User: A binder at this site on the endoribonuclease YbeY, from Alphaproteobacteria, has to cover greasy and aromatic side chains that lie among charged ones, many of them acidic. How can a minibinder suit both?

The target sequence is: MEPLVDIVIEDPRWENLGLDRLAEWAIETSFAALGMSKFGYCLCVMGCDNARIAVLNGDFRSKTKPTNVLSWPSFNLGPVSLGAPPRPIEPGLVHDPKMLGDIALAYETCAQEAQEQNKTLSDHVAHLIVHGFLHLLGYDHVENLDAEFMENQEREILTKMGLCDPYSEQRKMLIYWNKD

The starting binder is: MSERRRRAYYPFEIRQGLLAVGFTPDEVLRIMAAIKAEGIDPQAFAEASPDLADFRRRLARLGERLKRN

A model of the two together, with the target as the first chain:
């Protein structure tokens, strides 16, 4: 049986954090909160550093600010109308699951952001994984109605994880959107 | 968790490489399925290239062949 979450550790600091257990917990809780069976799907979460995520982002020049998280959806599930939920995705077979996509996290940026927000690194990373996972399912936050819908889903999932509501003070969540 | 990392690492590199050379996500899904069906070992494929440019060139050729299947 294929695992739900394939974990790739490039930077050993992610191993010290226990990224594998954290990602599995965040993703499994996300499936449960969305009313989706975890069987018939898979995805990959990669823990890396700032230099690597800059390369993955296609930044081969002297860019001044690395990204904290990247996601690459395999499916185009975005809603056909503003504010609507993403399009549903049917599970694959247990031995041939649907590959939802990839998420990559940069350790240094995530750690700096957690410290700036007075959050543990684990709590911050759990939120970023939930956020990236929702992007794989077609949620986005470009338009206000879509952002509110996505934020509500994030809030519900994090609450089930026993974590604080990330949007109780909206300025505290600007790390997703580059605070420069 | 070395074996878990190795199992996921090279498929990740191949998916990223295919995206980087211009395949769409849908094409990447089909190419990855064809790679598995043909028994192409992701690690052996990636390690046969001496550098990134060669890796991407080989991925472009492989991807074009497999997306037609």

Reply: Burying nonpolar surface is generally favorable, while burying a charge without a partner is costly. The starting design lays its first helix across the target's strands, and its second helix reaches a target loop. All structures and binding changes here are computed, with none measured experimentally.

User: What does R5K do in the binder's first helix?

Reply: Predicted affinity is essentially unchanged. Arginine packs against target I9 and forms a salt bridge with target E15. Lysine keeps the packing and trades the bridge for a hydrogen bond to the I9 backbone, perhaps an even exchange. The starting design remains the running best.

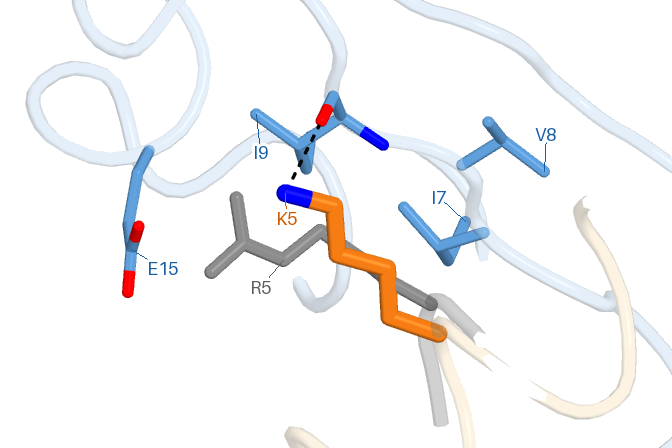
R5K beside target I9 and E15, with the old side chain gray, the new one orange and target residues blue. Dashes in these pictures mark polar contacts in a single prediction; some don't hold up in repeat predictions, and the text doesn't count them.

User: What about L29V+R56F, in the second and fourth helices?

Reply: Predicted binding is much weaker, and the pair is dropped. Binder L29 rests against target S74 and F75, while binder R56 has no steady target contact. The variant cannot be placed reliably. Valine may be too short to reach that loop, or phenylalanine may disturb the binder's fold, but the effects cannot be separated.

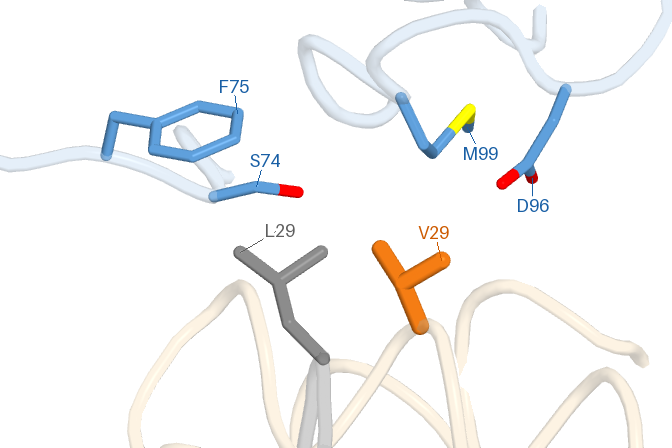
L29V with target S74, F75 and M99.

User: And R4S+A8L, both in the first helix?

Reply: Predicted affinity falls sharply, so neither is kept. Binder R4 hydrogen bonds to the backbone of target V5 and pairs with target E24, while binder A8 packs on target D6. Neither replacement holds a steady contact. Serine may lack reach and leucine may crowd the strand, though either could be responsible.

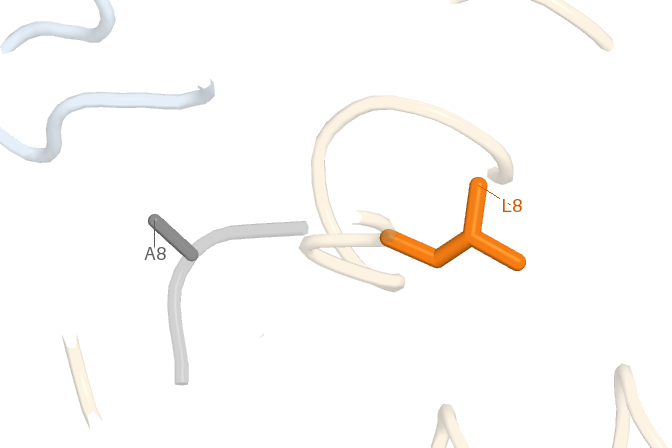
A8L, with the old binder overlaid on the new pose and no target residue near enough to draw.

User: How does M1Y+R15W fare?

Reply: It is predicted to weaken binding greatly and is discarded. Binder M1, at the tip of the chain, has no steady contact, but binder R15 lies against target M99 and forms a salt bridge with target D102. The variant has no dependable pose. Tryptophan cannot supply that charge, making it the likelier cause, although it is not isolated.

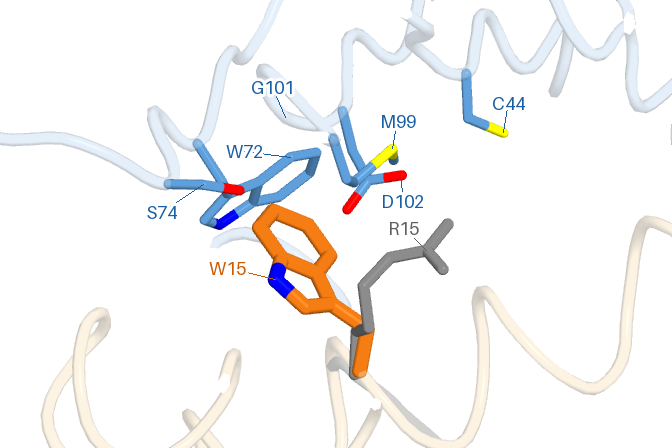
R15W overlaid on the earlier pose, near target M99 and D102.

User: What happens with A8R?

Reply: This is expected to hurt badly, and alanine stays. Arginine loses the packing on target D6 despite their opposite charges. Binder R4 also loses its links to target V5 and E24, and binder R5 leaves target I9. A small side chain probably lets this end of the helix sit close.

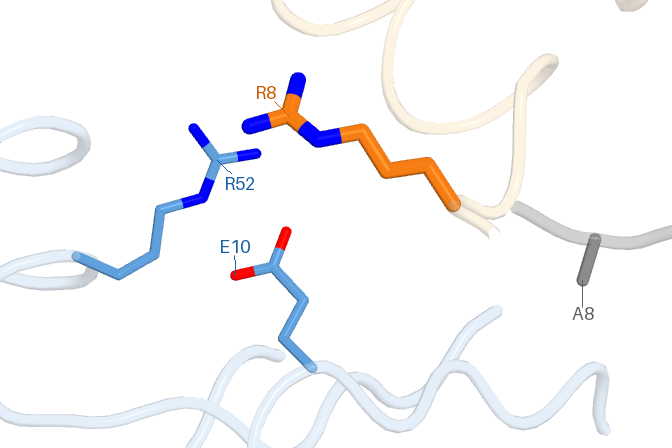
A8R near target E10 and R52, with the old binder overlaid on the new pose.

User: What about E13D+R15E, in the first helix?

Reply: Predicted binding is far weaker, so the starting design stands. Binder E13 pairs with target R52 but lies near the like charge of target E10, and binder R15 pairs with target D102. No reliable pose emerges for the variant. Aspartate shortens one side chain and glutamate reverses the other's charge, and either could contribute.

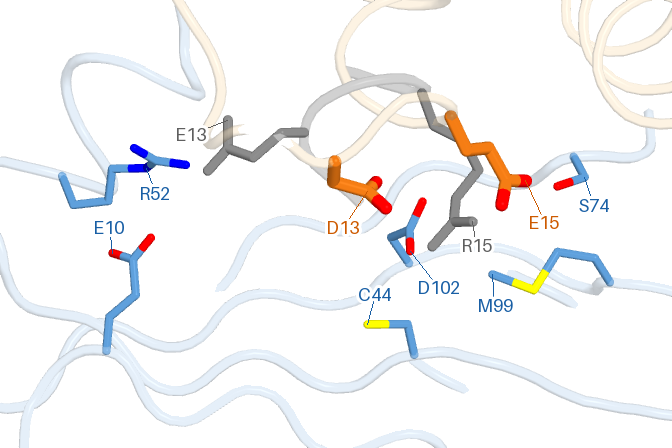
E13D+R15E overlaid on the earlier pose, with target E10, R52 and D102.

User: And F12L+L19V, along the same helix?

Reply: The pair is predicted to be very harmful and is set aside. Binder F12 nestles among target C44, M46, L56 and D102, and binder L19 leans on target W72. With both shrunk, the binder's placement is uncertain. Lost nonpolar packing is a plausible cause, without either substitution being singled out.

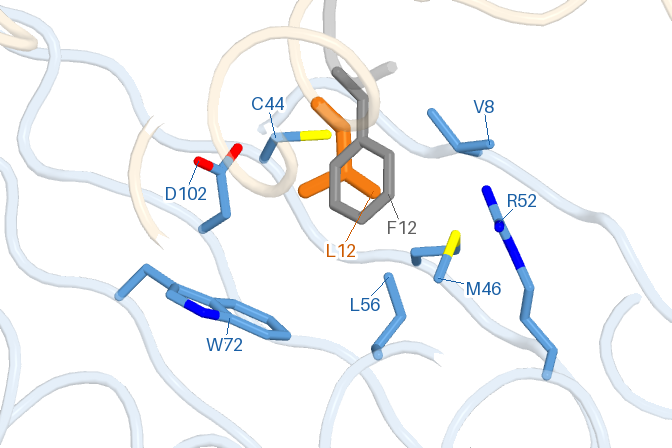
F12L among target C44, M46, L56 and W72.

User: What does L29E do?

Reply: Predicted affinity drops steeply, and leucine is retained. Its packing on target S74 and F75 gives way to a complex with no trustworthy pose. A carboxylate is probably a poor cover for the F75 ring, since it would shed water with little in return.

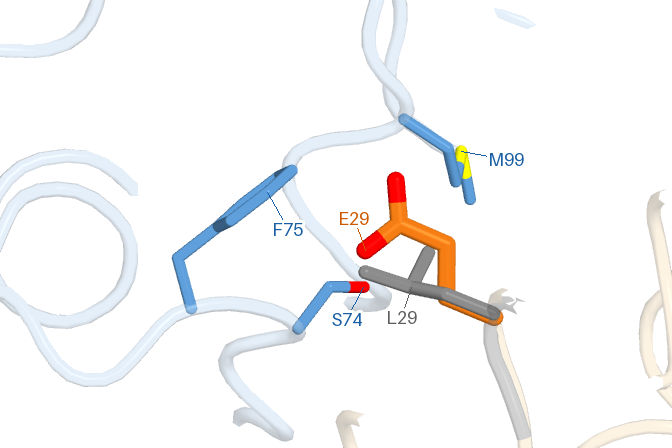
L29E overlaid on the earlier pose, beside target S74, F75 and M99.

User: How about Y9R, in the first helix?

Reply: Predicted affinity rises greatly, making this the running best. Tyrosine packs on target V8 and E10, whereas arginine only grazes V8. Binder R4 also loses its hydrogen bond to target V5, and binder F12 its contact with target L56. These contacts do not explain the gain, though positive charge may suit the acidic surroundings.

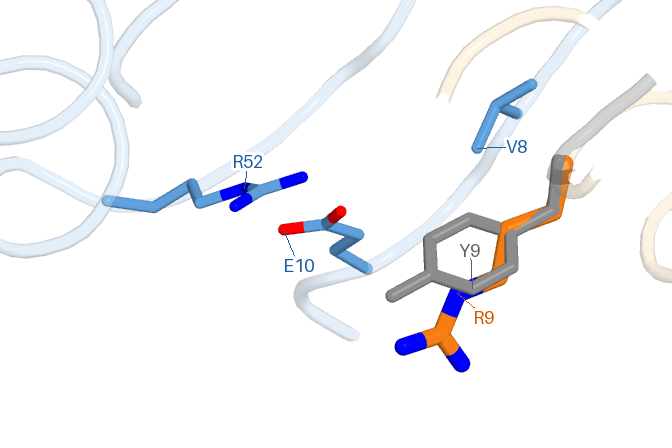
Y9R with target V8, E10 and R52.

User: What does P11K+E13I do on top of Y9R?

Reply: It is predicted to strengthen binding, and both substitutions join the running best. Binder P11 has no steady contact, while lysine forms a salt bridge with target D6. Isoleucine only brushes target R52, giving up the glutamate's bridge but removing the like charge near target E10. Binder L29 also gains packing on target M99. Replacing proline may steady the helix too, so the credit cannot be divided.

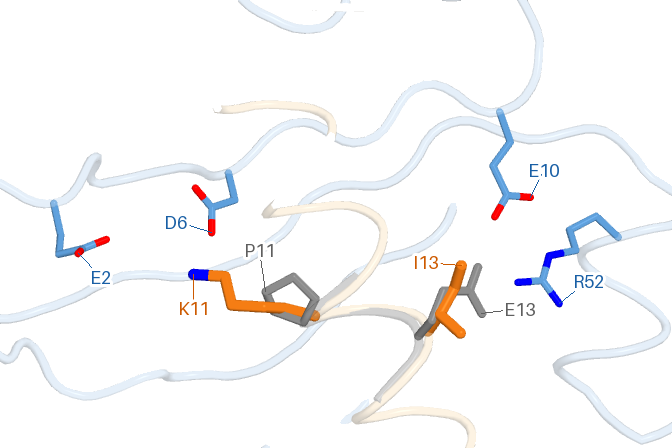
P11K+E13I with target D6, E10 and R52.

User: And K11Y at that same position 11?

Reply: Predicted binding is about the same, so lysine stays. Tyrosine loses the bridge to target D6 and makes no steady contact, and binder L29 slips off target M99. Those contacts therefore seem dispensable, suggesting that the preceding gain owes more to removing proline or to E13I.

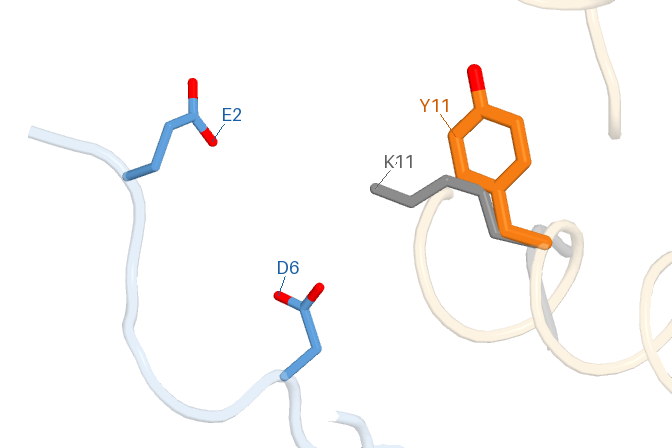
K11Y near target E2 and D6.

User: What about D26E, in the second helix?

Reply: It is predicted to be harmless but no improvement, and is not adopted. Both acids only skim target S74, so the extra length probably has little to act on.

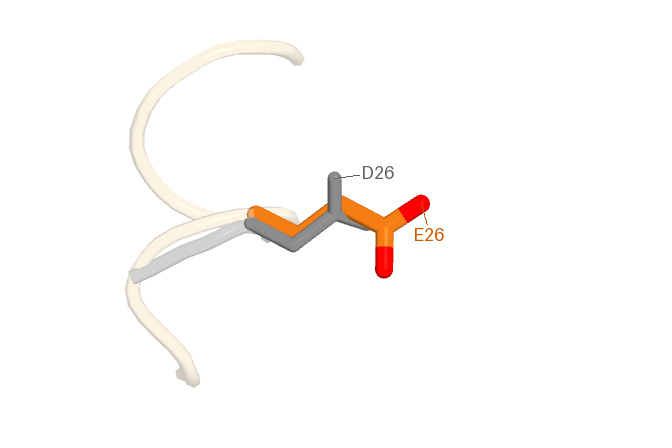
D26E, with no target residue close enough to draw.

User: How does F12I fare?

Reply: Predicted affinity falls, and phenylalanine is kept. In the running best, the ring touches target C44, M46, L56, W72 and D102. Isoleucine no longer reaches L56 or W72, while binder K11 loses target D6 and binder L29 loses target M99. Binder R9 gains a salt bridge to target E10 and binder Q16 a hydrogen bond to target D102, but these apparently cannot replace the broad ring's packing.

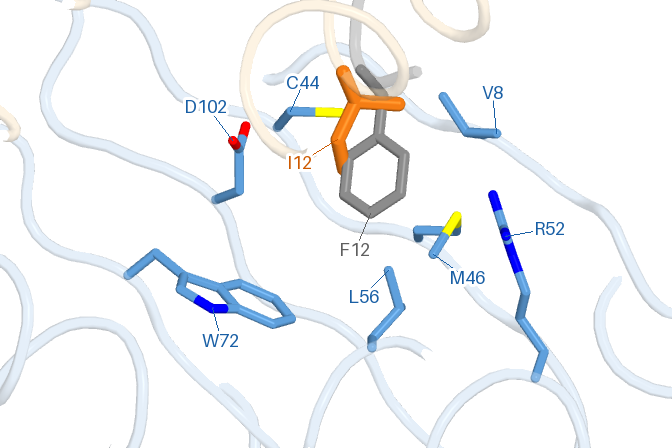
F12I surrounded by target C44, M46, L56, W72 and D102.

User: What happens with R4Y?

Reply: Predicted affinity holds level, leaving the running best as it is. Binder R4 now just packs on target P3. Tyrosine keeps that contact, packs on target D6 and hydrogen bonds to both D6 and the backbone of target V5. Extra contacts bring no evident benefit at this edge.

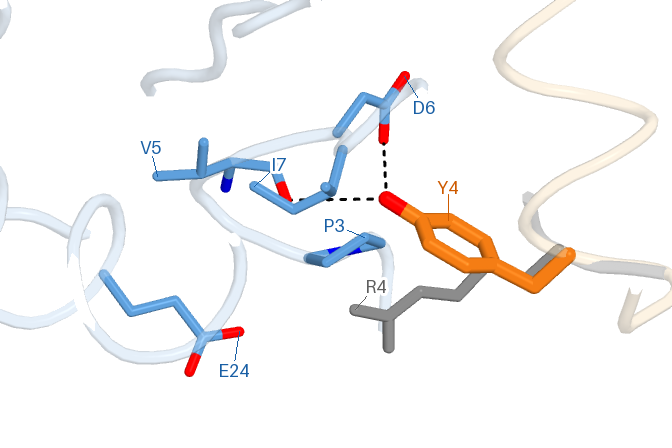
R4Y with target P3, V5 and D6.

User: And L29M?

Reply: It is expected neither to help nor to hurt, so leucine remains. Leucine touches target S74, F75 and M99, and methionine keeps only F75. Given the result with glutamate, nonpolar cover for F75 may be what matters.

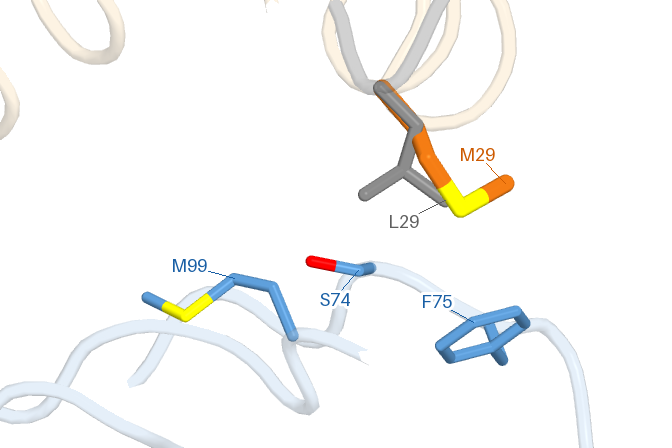
L29M beside target S74, F75 and M99.

User: What does R15P do?

Reply: Predicted binding is much weaker, and it is not carried forward. Arginine's packing on target M99 and bridge to target D102 are replaced by an unreliable pose. Proline removes the charge and may also kink the helix.

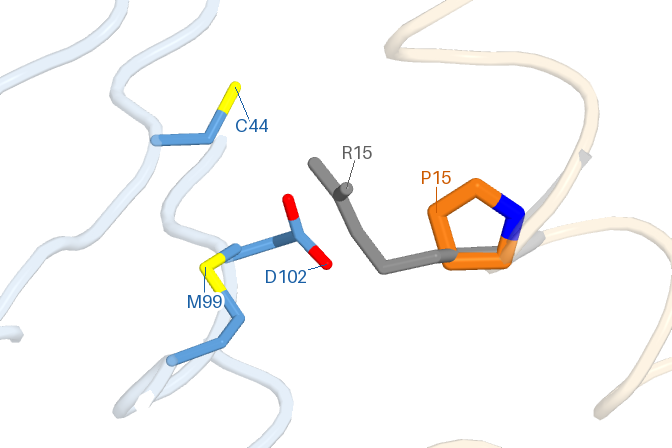
R15P overlaid on the earlier pose, with target C44, M99 and D102.

User: What about R4L?

Reply: Predicted affinity hardly moves, and arginine stays. Its packing on target P3 fades to a glancing touch with leucine. Position 4 looks tolerant in this design, which hints that A8L drives the earlier R4S+A8L loss, though that variant has a different background.

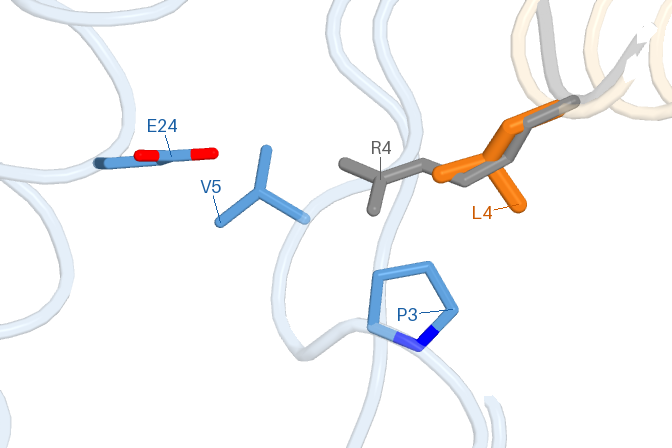
R4L near target P3, V5 and E24.

User: And R15E by itself?

Reply: It is predicted to be severely harmful, so the running best is unchanged. Arginine contacts target M99 and D102, whereas the glutamate variant has no credible pose. An acid facing D102 would probably be repelled, which could also account for the E13D+R15E result.

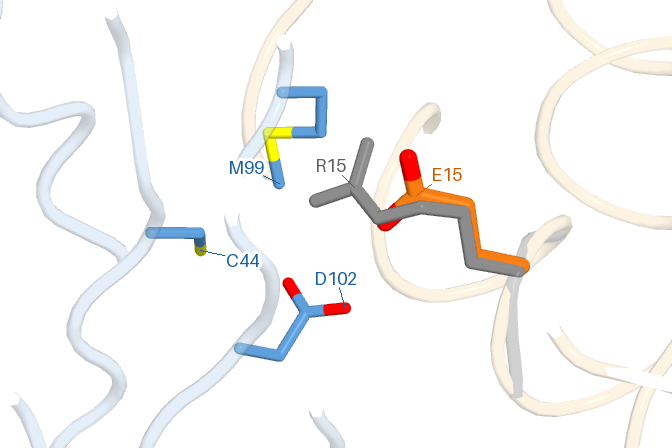
R15E overlaid on the earlier pose, near target M99 and D102.

User: Which design is best overall?

Reply: The one carrying Y9R+P11K+E13I, with a confidently modelled interface and far stronger predicted binding than the start.

Its sequence is: MSERRRRARYKFIIRQGLLAVGFTPDEVLRIMAAIKAEGIDPQAFAEASPDLADFRRRLARLGERLKRN

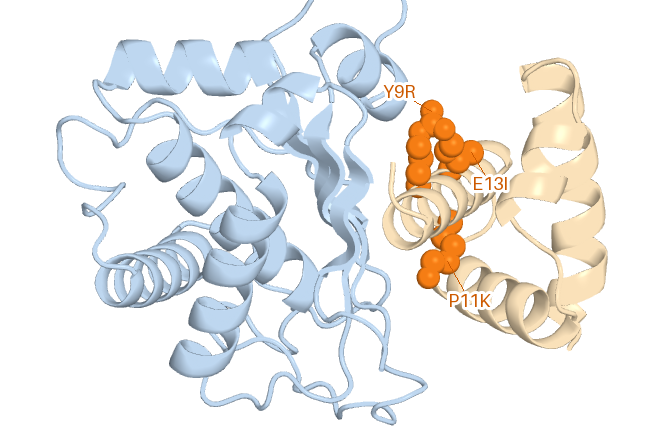
The final complex, with the target pale blue, the binder pale orange and side chains that differ from the start as orange spheres.

User: What does this target want from a binder?

Reply: The predictions favor a broad aromatic ring at binder position 12, against target C44, M46, L56 and W72, and arginine at 15, facing target D102 and M99. Position 29 suits leucine or methionine against target F75, and position 8 suits a small alanine over target D6. Binder Q16 and L19 add packing on target W72, though neither is varied alone.

Arginine is strongly favored over tyrosine at 9, and lysine at 11 with isoleucine at 13 is favored as a pair. Binder positions 4, 5, 11 and 26 allow some variation. The predictions argue against bulk at 8, a smaller side chain at 12, an acid at 29, and replacing the arginine at 15, especially with an acid or proline.